A surface that mixes opposite charges with exposed hydrophobic side chains poses an awkward problem: a binder must cover the greasy parts without stranding a charged group away from water or a partner. The target, chemosensory protein 17 from Ditrysia, offers such a site, mostly helical, where lysines and arginines mingle with acidic residues, an isoleucine and a tyrosine.

Target sequence: MRSAILLTILALVTMSLAEDAEKKEEKGKENEDKYTDRFDSLNVDEIVANRRLLVPYIKCALDRGRCTPEGKEMKAHIQDAMQTACKKCTDKQKAGARQVVNHIKDNEKIYWDELTNKYDPKGEYKPVYEAFLAGKDPQ

Starting binder, a nanobody: EVQLVESGGGLVQPGRSLTLSCAASGSLSDDDANGWYRQAPGKQRELVAAIENSWKLYADSVKGRFTISRDNAKNSIYLQMNSLRPEDTALYYCARESSGPDGKQYWGQGTQVTVSS

A model of the two together, with the target as the first chain:
């Protein structure tokens, strides 16, 4: 019944962290498709505070656990978001992605290394996504 | 509380093999993520191999040469290192991340592997 927890979280975040309204007025850029925002109501603070909510999504992304429908949507976007510094993310989605992903990087060291090894095995995009995670991307 | 103790490091010539062992003081859970890391002088610590249940992952630099395994009866994780190269010289650490709600991470003190002629 619930369809959307993690897509908002691994790529994206709660409304409490976002400046979403102004980005909705973004003029249709020539190449601009944004990820769906229908999951933006998720409470990222709760998920990073509760490993029982977080770990199943990590395992889905690693192909080691069942994916819910929202987990499948999240997984479909991980690579693009990592390679593009979340270019298709809304502002809420960027803030949430930073919160969740920095939490994983700081507190789930083995899972973080497995995720980066799966999605960027050669380290090609490390400068891109690390700048994004630090809030220093040009987007 | 879990303690991890690595052993099996040493000085070996290029092309030789070495097996690292990681003994845990507490029971292993199949769901825990277990890994071998290494840190060469002046470099950041990097993942070498990971195991969870039957799933395994290897860094690209060691694929085909290294094999991770787990023996629950001995409460141990192993790293078989074949075709060693000077670039494999590093301090090797065993790590475990608990699958429980607290997510505790445990690290050993490390065992030195030196590959040199």
């Amino acid at each position: 019944m619930r369809s959307a927890i993690l897509l908002t979280i691994l790529a994206l975040v709660t409304m409490s962290l976002a400046e979403d309204a102004e980005k909705k007025e973004e003029k249709g850029k020539e190449n601009e498709d944004k990820y769906t925002d229908r999951f933006d109501s998720l409470n990222v603070d709760e998920i990073v505070a509760n490993r029982r909510l977080l770990v199943p999504y990590i395992k889905c992304a690693l192909d080691r656990g069942r994916c819910t429908p929202e987990g499948k949507e999240m997984k479909a976007h991980i690579q693009d978001a990592m390679q593009t510094a979340c270019k298709k993310c809304t502002d809420k989605q960027k803030a949430g992605a930073r919160q969740v992903v920095n939490h994983i990087k700081d507190n789930e060291k083995i899972y973080w290394d497995e995720l980066t090894n799966k999605y960027d095995p050669k380290g090609e995009y490390k400068p891109v996504y690390e700048a994004f995670l630090a809030g220093k991307d040009p987007q | 509380e879990v303690q991890l103790v690595e052993s099996g490091g040493g000085l070996v010539q290029p092309g030789r093999s070495l097996t690292l062992s990681c003994a845990a003081s507490g029971s292993l859970s199949d769901d825990d993520a277990n890994g071998w890391y290494r840190q060469a002088p002046g470099k950041q610590r990097e993942l070498v191999a990971a195991i969870e249940n039957s799933w395994k992952l290897y860094a690209d630099s060691v694929k085909g040469r290294f094999t991770i395994s787990r023996d629950n009866a001995k409460n141990s994780i192993y790293l078989q290192m074949n075709s060693l190269r000077p670039e494999d010289t590093a301090l090797y650490y065993c790590a475990r991340e608990s699958s429980g709600p607290d997510g505790k991470q445990y690290w050993g003190q490390g065992t030195q592997v030196t590959v040199s002629s």

Every structure here is computed, and every binding outcome is inferred from those structures rather than measured. Numbering runs sequentially along each chain, with no antibody scheme. Each mutant is made from the best design so far and compared with it, and all changes are in the binder's loops (CDR1, CDR2 and CDR3) or framework.

Q: In CDR2, Glu52 forms salt bridges with target Lys59 and Arg64, while Gly103 in CDR3 grazes target Arg51 and Asn107. Does predicted binding survive E52Q+G103E intact?

A: No, it weakens, and the starting design stays. The mutant cannot be placed reliably on the target. Losing the charge at 52 is a plausible cause, though the changes are not tested separately.

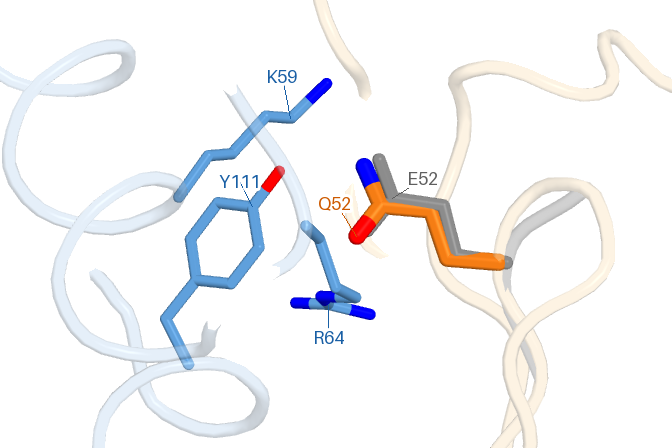
E52Q overlaid on the earlier pose, with the old side chain gray, the new one orange, and target Lys59, Arg64 and Tyr111 blue. Throughout, dashed lines are the polar contacts of just the one model drawn; the description keeps to bonds found in a majority of the models.

Q: Leu57 in CDR2 rests against target Glu114. Is binding predicted to be weaker or stronger with L57T?

A: Much stronger, and L57T is carried forward. Thr57 hydrogen-bonds to target Arg64 and Glu114 and lies against Glu114 and Asn117. The backbone of binder Tyr58 now bonds to target Asn117, and binder Glu97 trades its salt bridge with target Arg51 for a bond to the Lys109 backbone. A compact side chain with a hydroxyl probably suits this polar patch better than leucine's hydrocarbon.

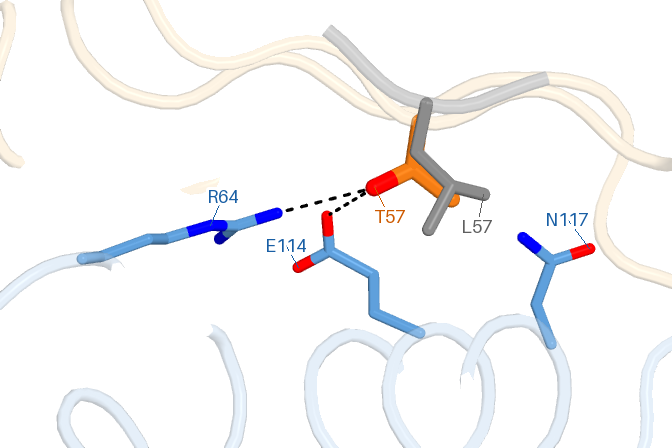
L57T beside target Arg64, Glu114 and Asn117.

Q: Ala33 in CDR1 sits against target Ile110. Would dropping A33Y from the panel mean missing a better binder?

A: No, predicted binding declines sharply, and no dependable complex emerges. A space that suits a methyl group probably cannot take a tyrosine ring.

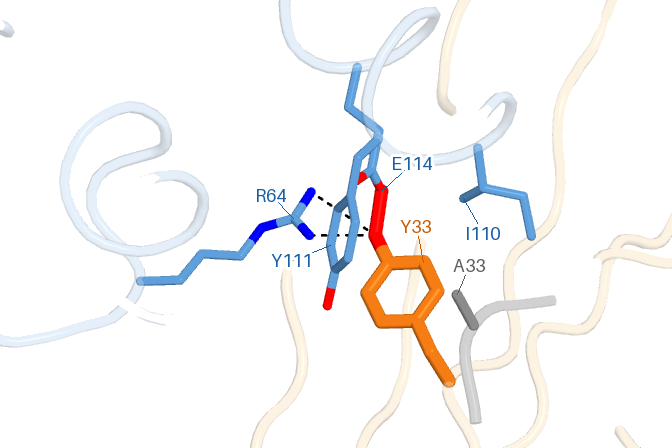
A33Y with target Arg64, Ile110, Tyr111 and Glu114.

Q: Binder Thr57 bonds to target Arg64 and Glu114. Glu97 in CDR3 bonds to the backbone of target Lys109 and Ile110, but lies against the like-charged Glu108. Does T57Q+E97S reduce affinity?

A: Yes, predicted affinity falls steeply. The binder shifts, Gln57 finds no lasting partner, and Ser97 only brushes target Ile110. Binder Tyr37, Ala50 and Tyr58 also lose contacts. Glutamine may be too long for threonine's niche, and serine too short to reach the target backbone.

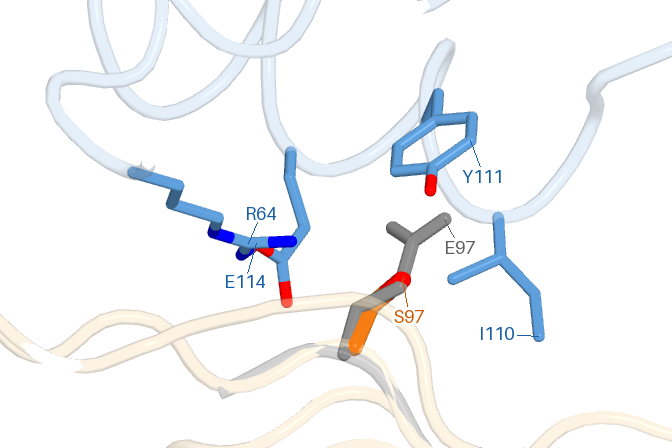
E97S, with the earlier binder overlaid on the new pose, near target Arg64, Ile110, Tyr111 and Glu114.

Q: Trp55 in CDR2 leans on target Arg64, and Pro101 in CDR3 hardly reaches target Arg51. How would W55S+P101A change the binder's engagement?

A: It greatly weakens modelled engagement, leaving the binder's position uncertain. An aromatic face is a good partner for arginine's flat, charged end, and serine offers none. That may explain the loss, although removing proline could also loosen CDR3.

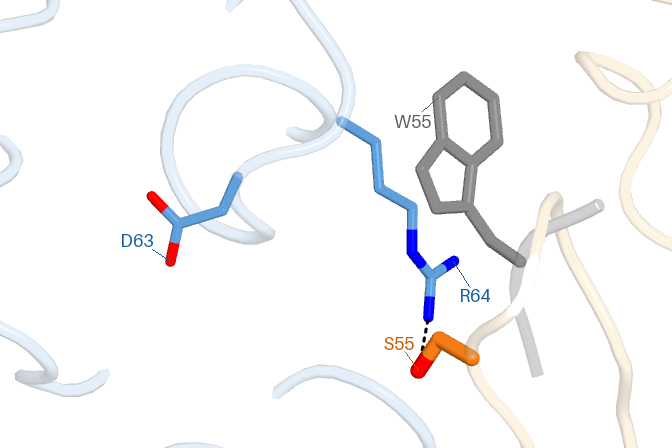
W55S beside target Asp63 and Arg64.

Q: Gly35 in CDR1 skims target Ile110, and the backbone of Ser98 in CDR3 hydrogen-bonds to target Arg51. Which prediction fits G35E+S98T: better, worse or tie?

A: Worse, by a wide margin. There is no trustworthy complex to inspect, but glutamate at 35 would bring bulk and charge beside a hydrophobic side chain, which is likely to be costly.

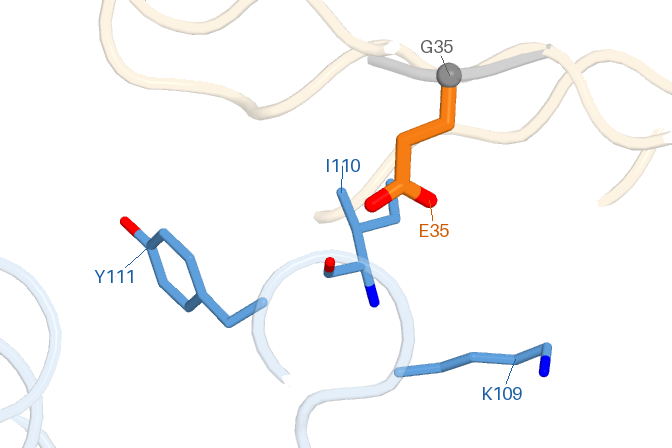
G35E overlaid on the earlier pose, with target Lys109, Ile110 and Tyr111.

Q: Binder Pro101 and Gly103 make only glancing contact with target Arg51. Does predicted binding survive P101N+G103I intact?

A: No, it weakens greatly. Asn101 hydrogen-bonds to the backbone of target Arg51, and Ile103 presses on target Arg51 and Glu108, so the contacts do not explain the loss. Proline and glycine have unusual backbone preferences, and replacing them together may strain the loop.

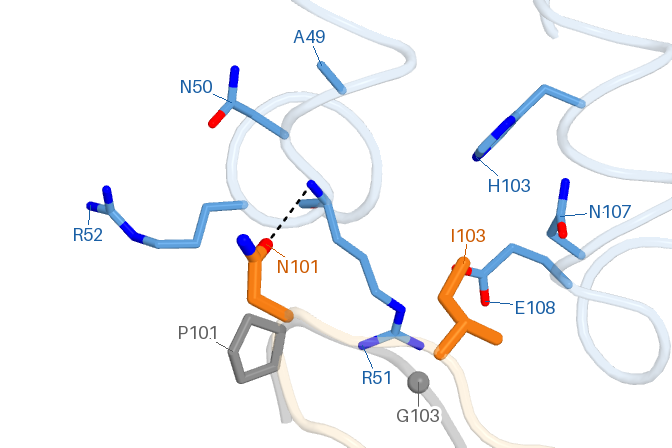
P101N+G103I near target Arg51, Asn107 and Glu108.

Q: Binder Glu97 lies against target Glu108 and Ile110 and bonds to the backbone there, while binder Ser98 reaches target Arg51 through its own backbone. Weaker or stronger: the binder with E97F+S98Q?

A: Neither, as predicted binding is about the same, and the changes are not kept. Phe97 covers target Glu108, Lys109 and Ile110. Gln98 retains the backbone bond to target Arg51, though binder Ser99 loses its own. Added packing and relief from charge repulsion may offset the lost hydrogen bonds.

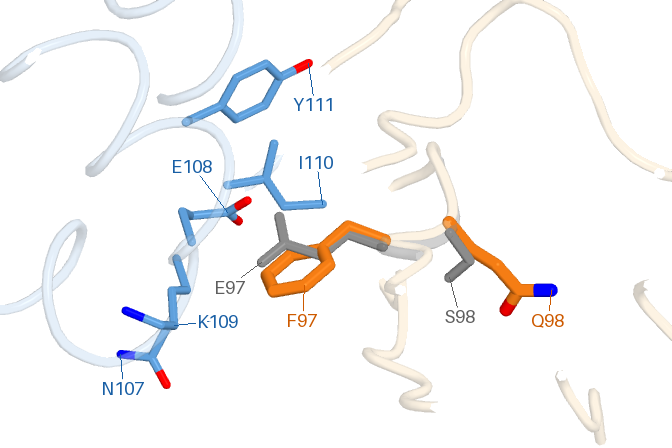
E97F+S98Q alongside target Asn107 through Tyr111.

Q: Asn34 in CDR1 scarcely meets target Ile110, whose backbone is bonded to binder Glu97. Would leaving out N34L+E97L mean missing a better binder?

A: No, it is predicted to bind far worse. Leu34 stays marginal, while Leu97 contacts target Lys109 and Ile110. New bonds join the two backbones, but binder Thr57 and Tyr58 let go of target Asn117, and binder Gly100 releases target Arg51. Those losses may outweigh the gains, and either change could be responsible.

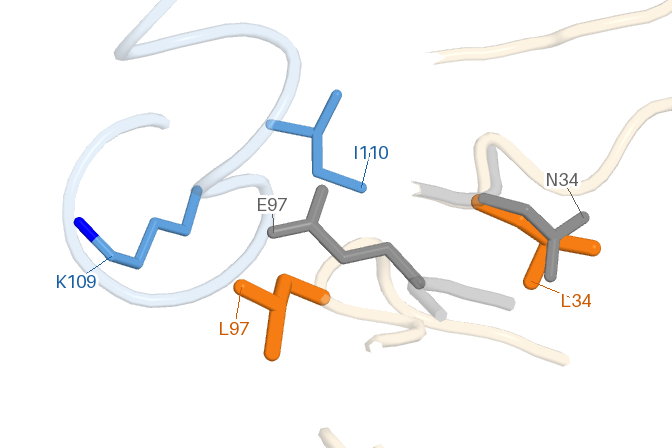
N34L+E97L, with the earlier binder overlaid on the new pose, beside target Lys109 and Ile110.

Q: Binder Glu97 sits against target Glu108 and Ile110, and binder Gly103 is at the fringe of target Arg51. Does E97F+G103E reduce affinity?

A: No, predicted affinity seems steady, and the best design so far stands. Phe97 now rests on target Arg51, which Glu103 only grazes. Binder Asp32 gains a salt bridge to that arginine and binder Ala33 meets target Tyr111, while binder Thr57, Ser99 and Gly100 lose contacts. The exchange appears roughly even.

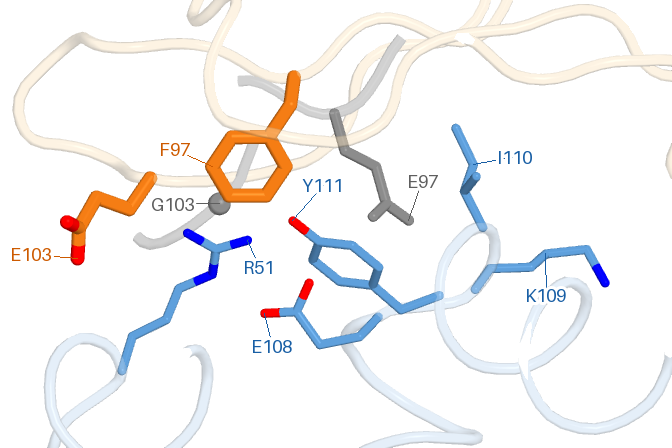
E97F+G103E with target Arg51 and Glu108 through Tyr111.

Q: Binder Thr57 links target Arg64, Glu114 and Asn117. How would T57N change engagement?

A: It weakens predicted engagement. Asn57 keeps a hydrogen bond to target Glu114, but the bond to Arg64 and the packing disappear, as does binder Tyr58's bond to target Asn117. This single change suggests that polarity is not enough and that threonine's branched shape matters too.

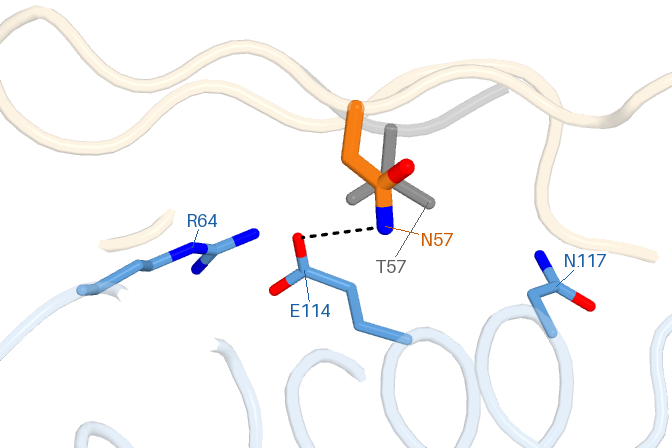
T57N beside target Arg64, Glu114 and Asn117.

Q: Ala50 in CDR2 is tucked against target Glu114, and Arg96 in CDR3 just brushes target Ile110. Should A50Y+R96Y be tagged better, worse or tie?

A: Far worse in the prediction, with no convincing placement on the target. Tyrosine may overfill the space at 50, though replacing Arg96 could also disturb the binder's own structure.

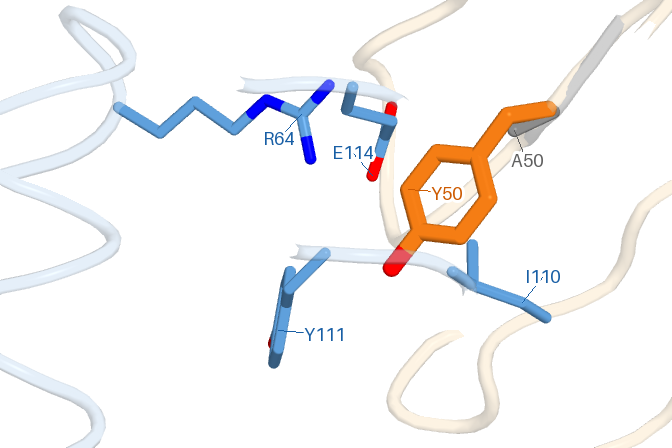
A50Y overlaid on the earlier pose, with target Arg64, Ile110, Tyr111 and Glu114.

Q: Binder Asn34 makes little contact with target Ile110. Binder Glu52 pairs with target Lys59 and Arg64 and, in the best design so far, also hydrogen-bonds to Tyr111. Does predicted binding survive N34Y+E52D intact?

A: No, it weakens severely, and the arrangement of the complex becomes uncertain. The shorter acid at 52, the bulky ring at 34, or both could be the cause.

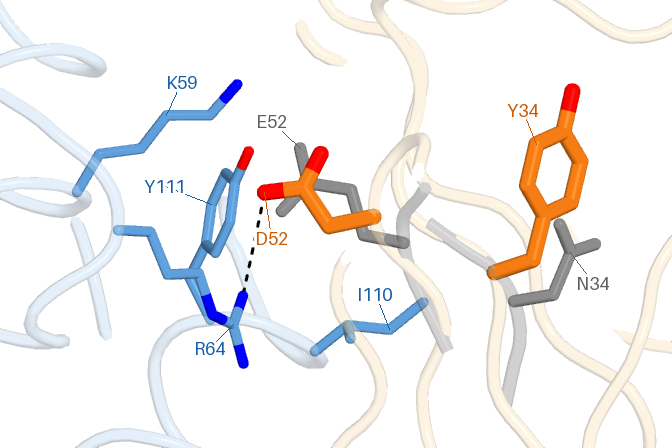
N34Y+E52D with target Lys59, Arg64, Ile110 and Tyr111.

Q: Binder Glu52 engages target Lys59, Arg64 and Tyr111, and the backbone of Tyr58 in CDR2 bonds to target Asn117. Is E52D+Y58N expected to bind more weakly or more strongly?

A: Much more weakly. Asp52 keeps glutamate's partners, but Asn58 has no stable contact, binder Thr57 loses its packing, and binder Gly100 loses its bond to target Arg51. A shorter acid may pull CDR2 out of position to reach its partners, or Tyr58 may be needed to support the loop.

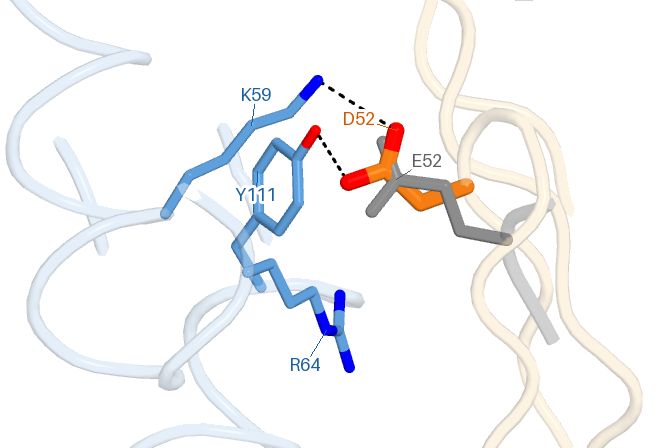
E52D beside target Lys59, Arg64 and Tyr111.

Q: The backbone of binder Ser98 bonds to target Arg51, and Gln105 in CDR3 only skims target Lys109. Would dropping S98T+Q105L mean missing a better binder?

A: Yes, it is predicted to bind better, and both changes are carried forward. Leu105 settles against target Lys109 and Ile110, while binder Thr98 and Ser99 give up backbone bonds to target Arg51. Leucine suits isoleucine and the hydrocarbon stem of lysine, so packing is a plausible source of the gain, though neither change is isolated. Tolerance of Thr98 here also points to Glu35 as the trouble in G35E+S98T.

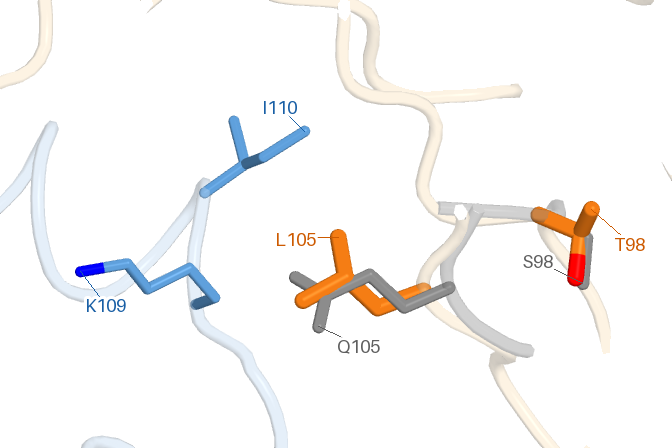
S98T+Q105L with target Lys109 and Ile110.

Q: Binder Glu97 still bonds to the backbone of target Lys109 and Ile110 beside the acidic Glu108, and binder Gly103 hardly meets target Arg51. Does E97Q+G103S reduce affinity?

A: No, predicted affinity seems to increase, and both changes are kept. Gln97 hydrogen-bonds to the backbone of target Asn107, and Ser103 rests on target Arg51. The amide probably eases repulsion while still offering a hydrogen bond, and serine adds contact with little bulk. Their separate shares are unknown.

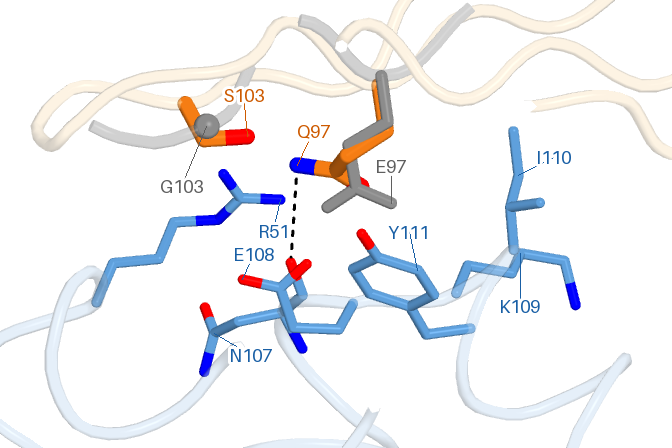
E97Q+G103S near target Arg51 and Asn107 through Tyr111.

Q: Binder Thr57 hydrogen-bonds to target Arg64 and Glu114, while Ala95 in CDR3 lightly touches target Ile110. How would T57K+A95L change engagement?

A: It sharply weakens computed engagement. Leu95 packs against target Lys109 and Ile110, and CDR3 gains other contacts, but Lys57 holds on to nothing. Binder Leu47 and Ala50 leave target Glu114, and binder Tyr58 leaves target Asn117. Lysine is probably too long for this niche and may be repelled by target Arg64.

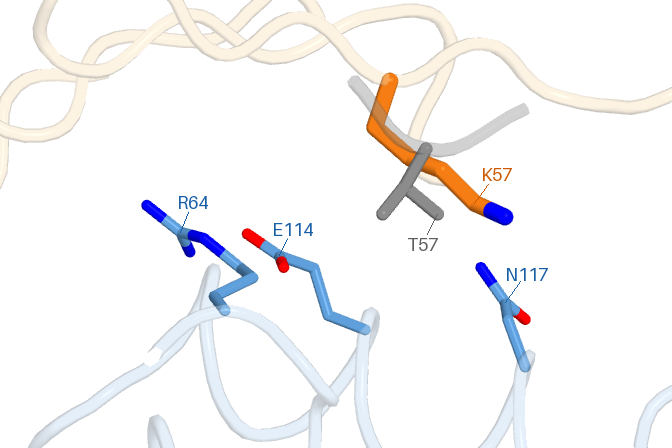
T57K beside target Arg64, Glu114 and Asn117.

Q: Binder Glu52 is salt-bridged to target Lys59 and Arg64, and Ser99 in CDR3 now only grazes target Arg51. Is the prediction for E52Y+S99E better, worse or a tie?

A: Much worse. Tyr52 hydrogen-bonds to target Lys59 and lies against Lys59 and Tyr111, while Glu99 forms a salt bridge with target Arg51. These contacts apparently cannot replace the charge pairing lost at 52.

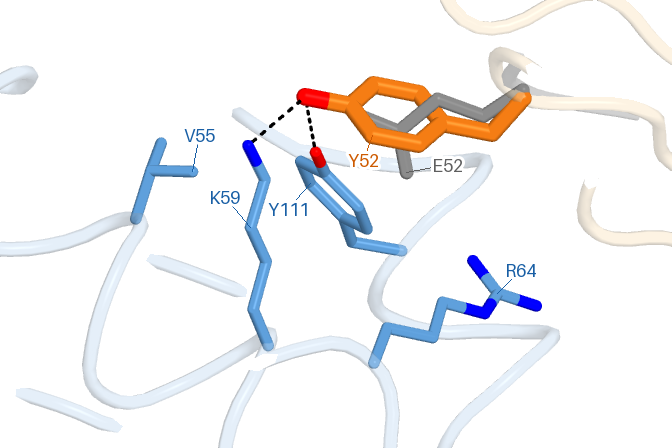
E52Y with target Val55, Lys59, Arg64 and Tyr111.

The best design overall carries L57T+E97Q+S98T+G103S+Q105L and is predicted to bind far better than the start, with a confidently modelled interface.

Its sequence: EVQLVESGGGLVQPGRSLTLSCAASGSLSDDDANGWYRQAPGKQRELVAAIENSWKTYADSVKGRFTISRDNAKNSIYLQMNSLRPEDTALYYCARQTSGPDSKLYWGQGTQVTVSS

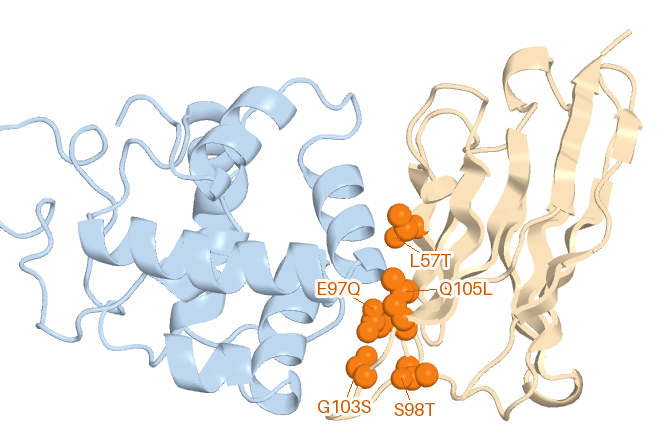
The final complex, with the target pale blue, the binder pale orange, and side chains that differ from the start as orange spheres.

Against this target, the predictions favor a closely fitted CDR2. Glutamate at binder position 52 meets target Lys59, Arg64 and Tyr111, and every mutant that replaces it fares worse, although each carries a second change. Threonine at 57 has the clearest support: its short, hydroxyl-bearing side chain fits among target Arg64, Glu114 and Asn117 and outranks both leucine and asparagine in direct comparisons. Tryptophan at 55 supplies an aromatic face for target Arg64.

Around target Lys109 and Ile110, the favored design has leucine at 105, with framework Tyr37 and Trp107 alongside, while binder Tyr37 and Leu47 cover target Asp113. It also has neutral glutamine at 97, near target Glu108, and a small serine at 103, against target Arg51. These CDR3 preferences rest on paired changes and are less certain.

The predictions argue for keeping binder positions 33, 35 and 50 small, and against long side chains at 57 or a shorter or uncharged residue at 52. They also disfavor extra CDR3 contacts that come at the cost of CDR2's hold on the target helix bearing Glu114 and Asn117.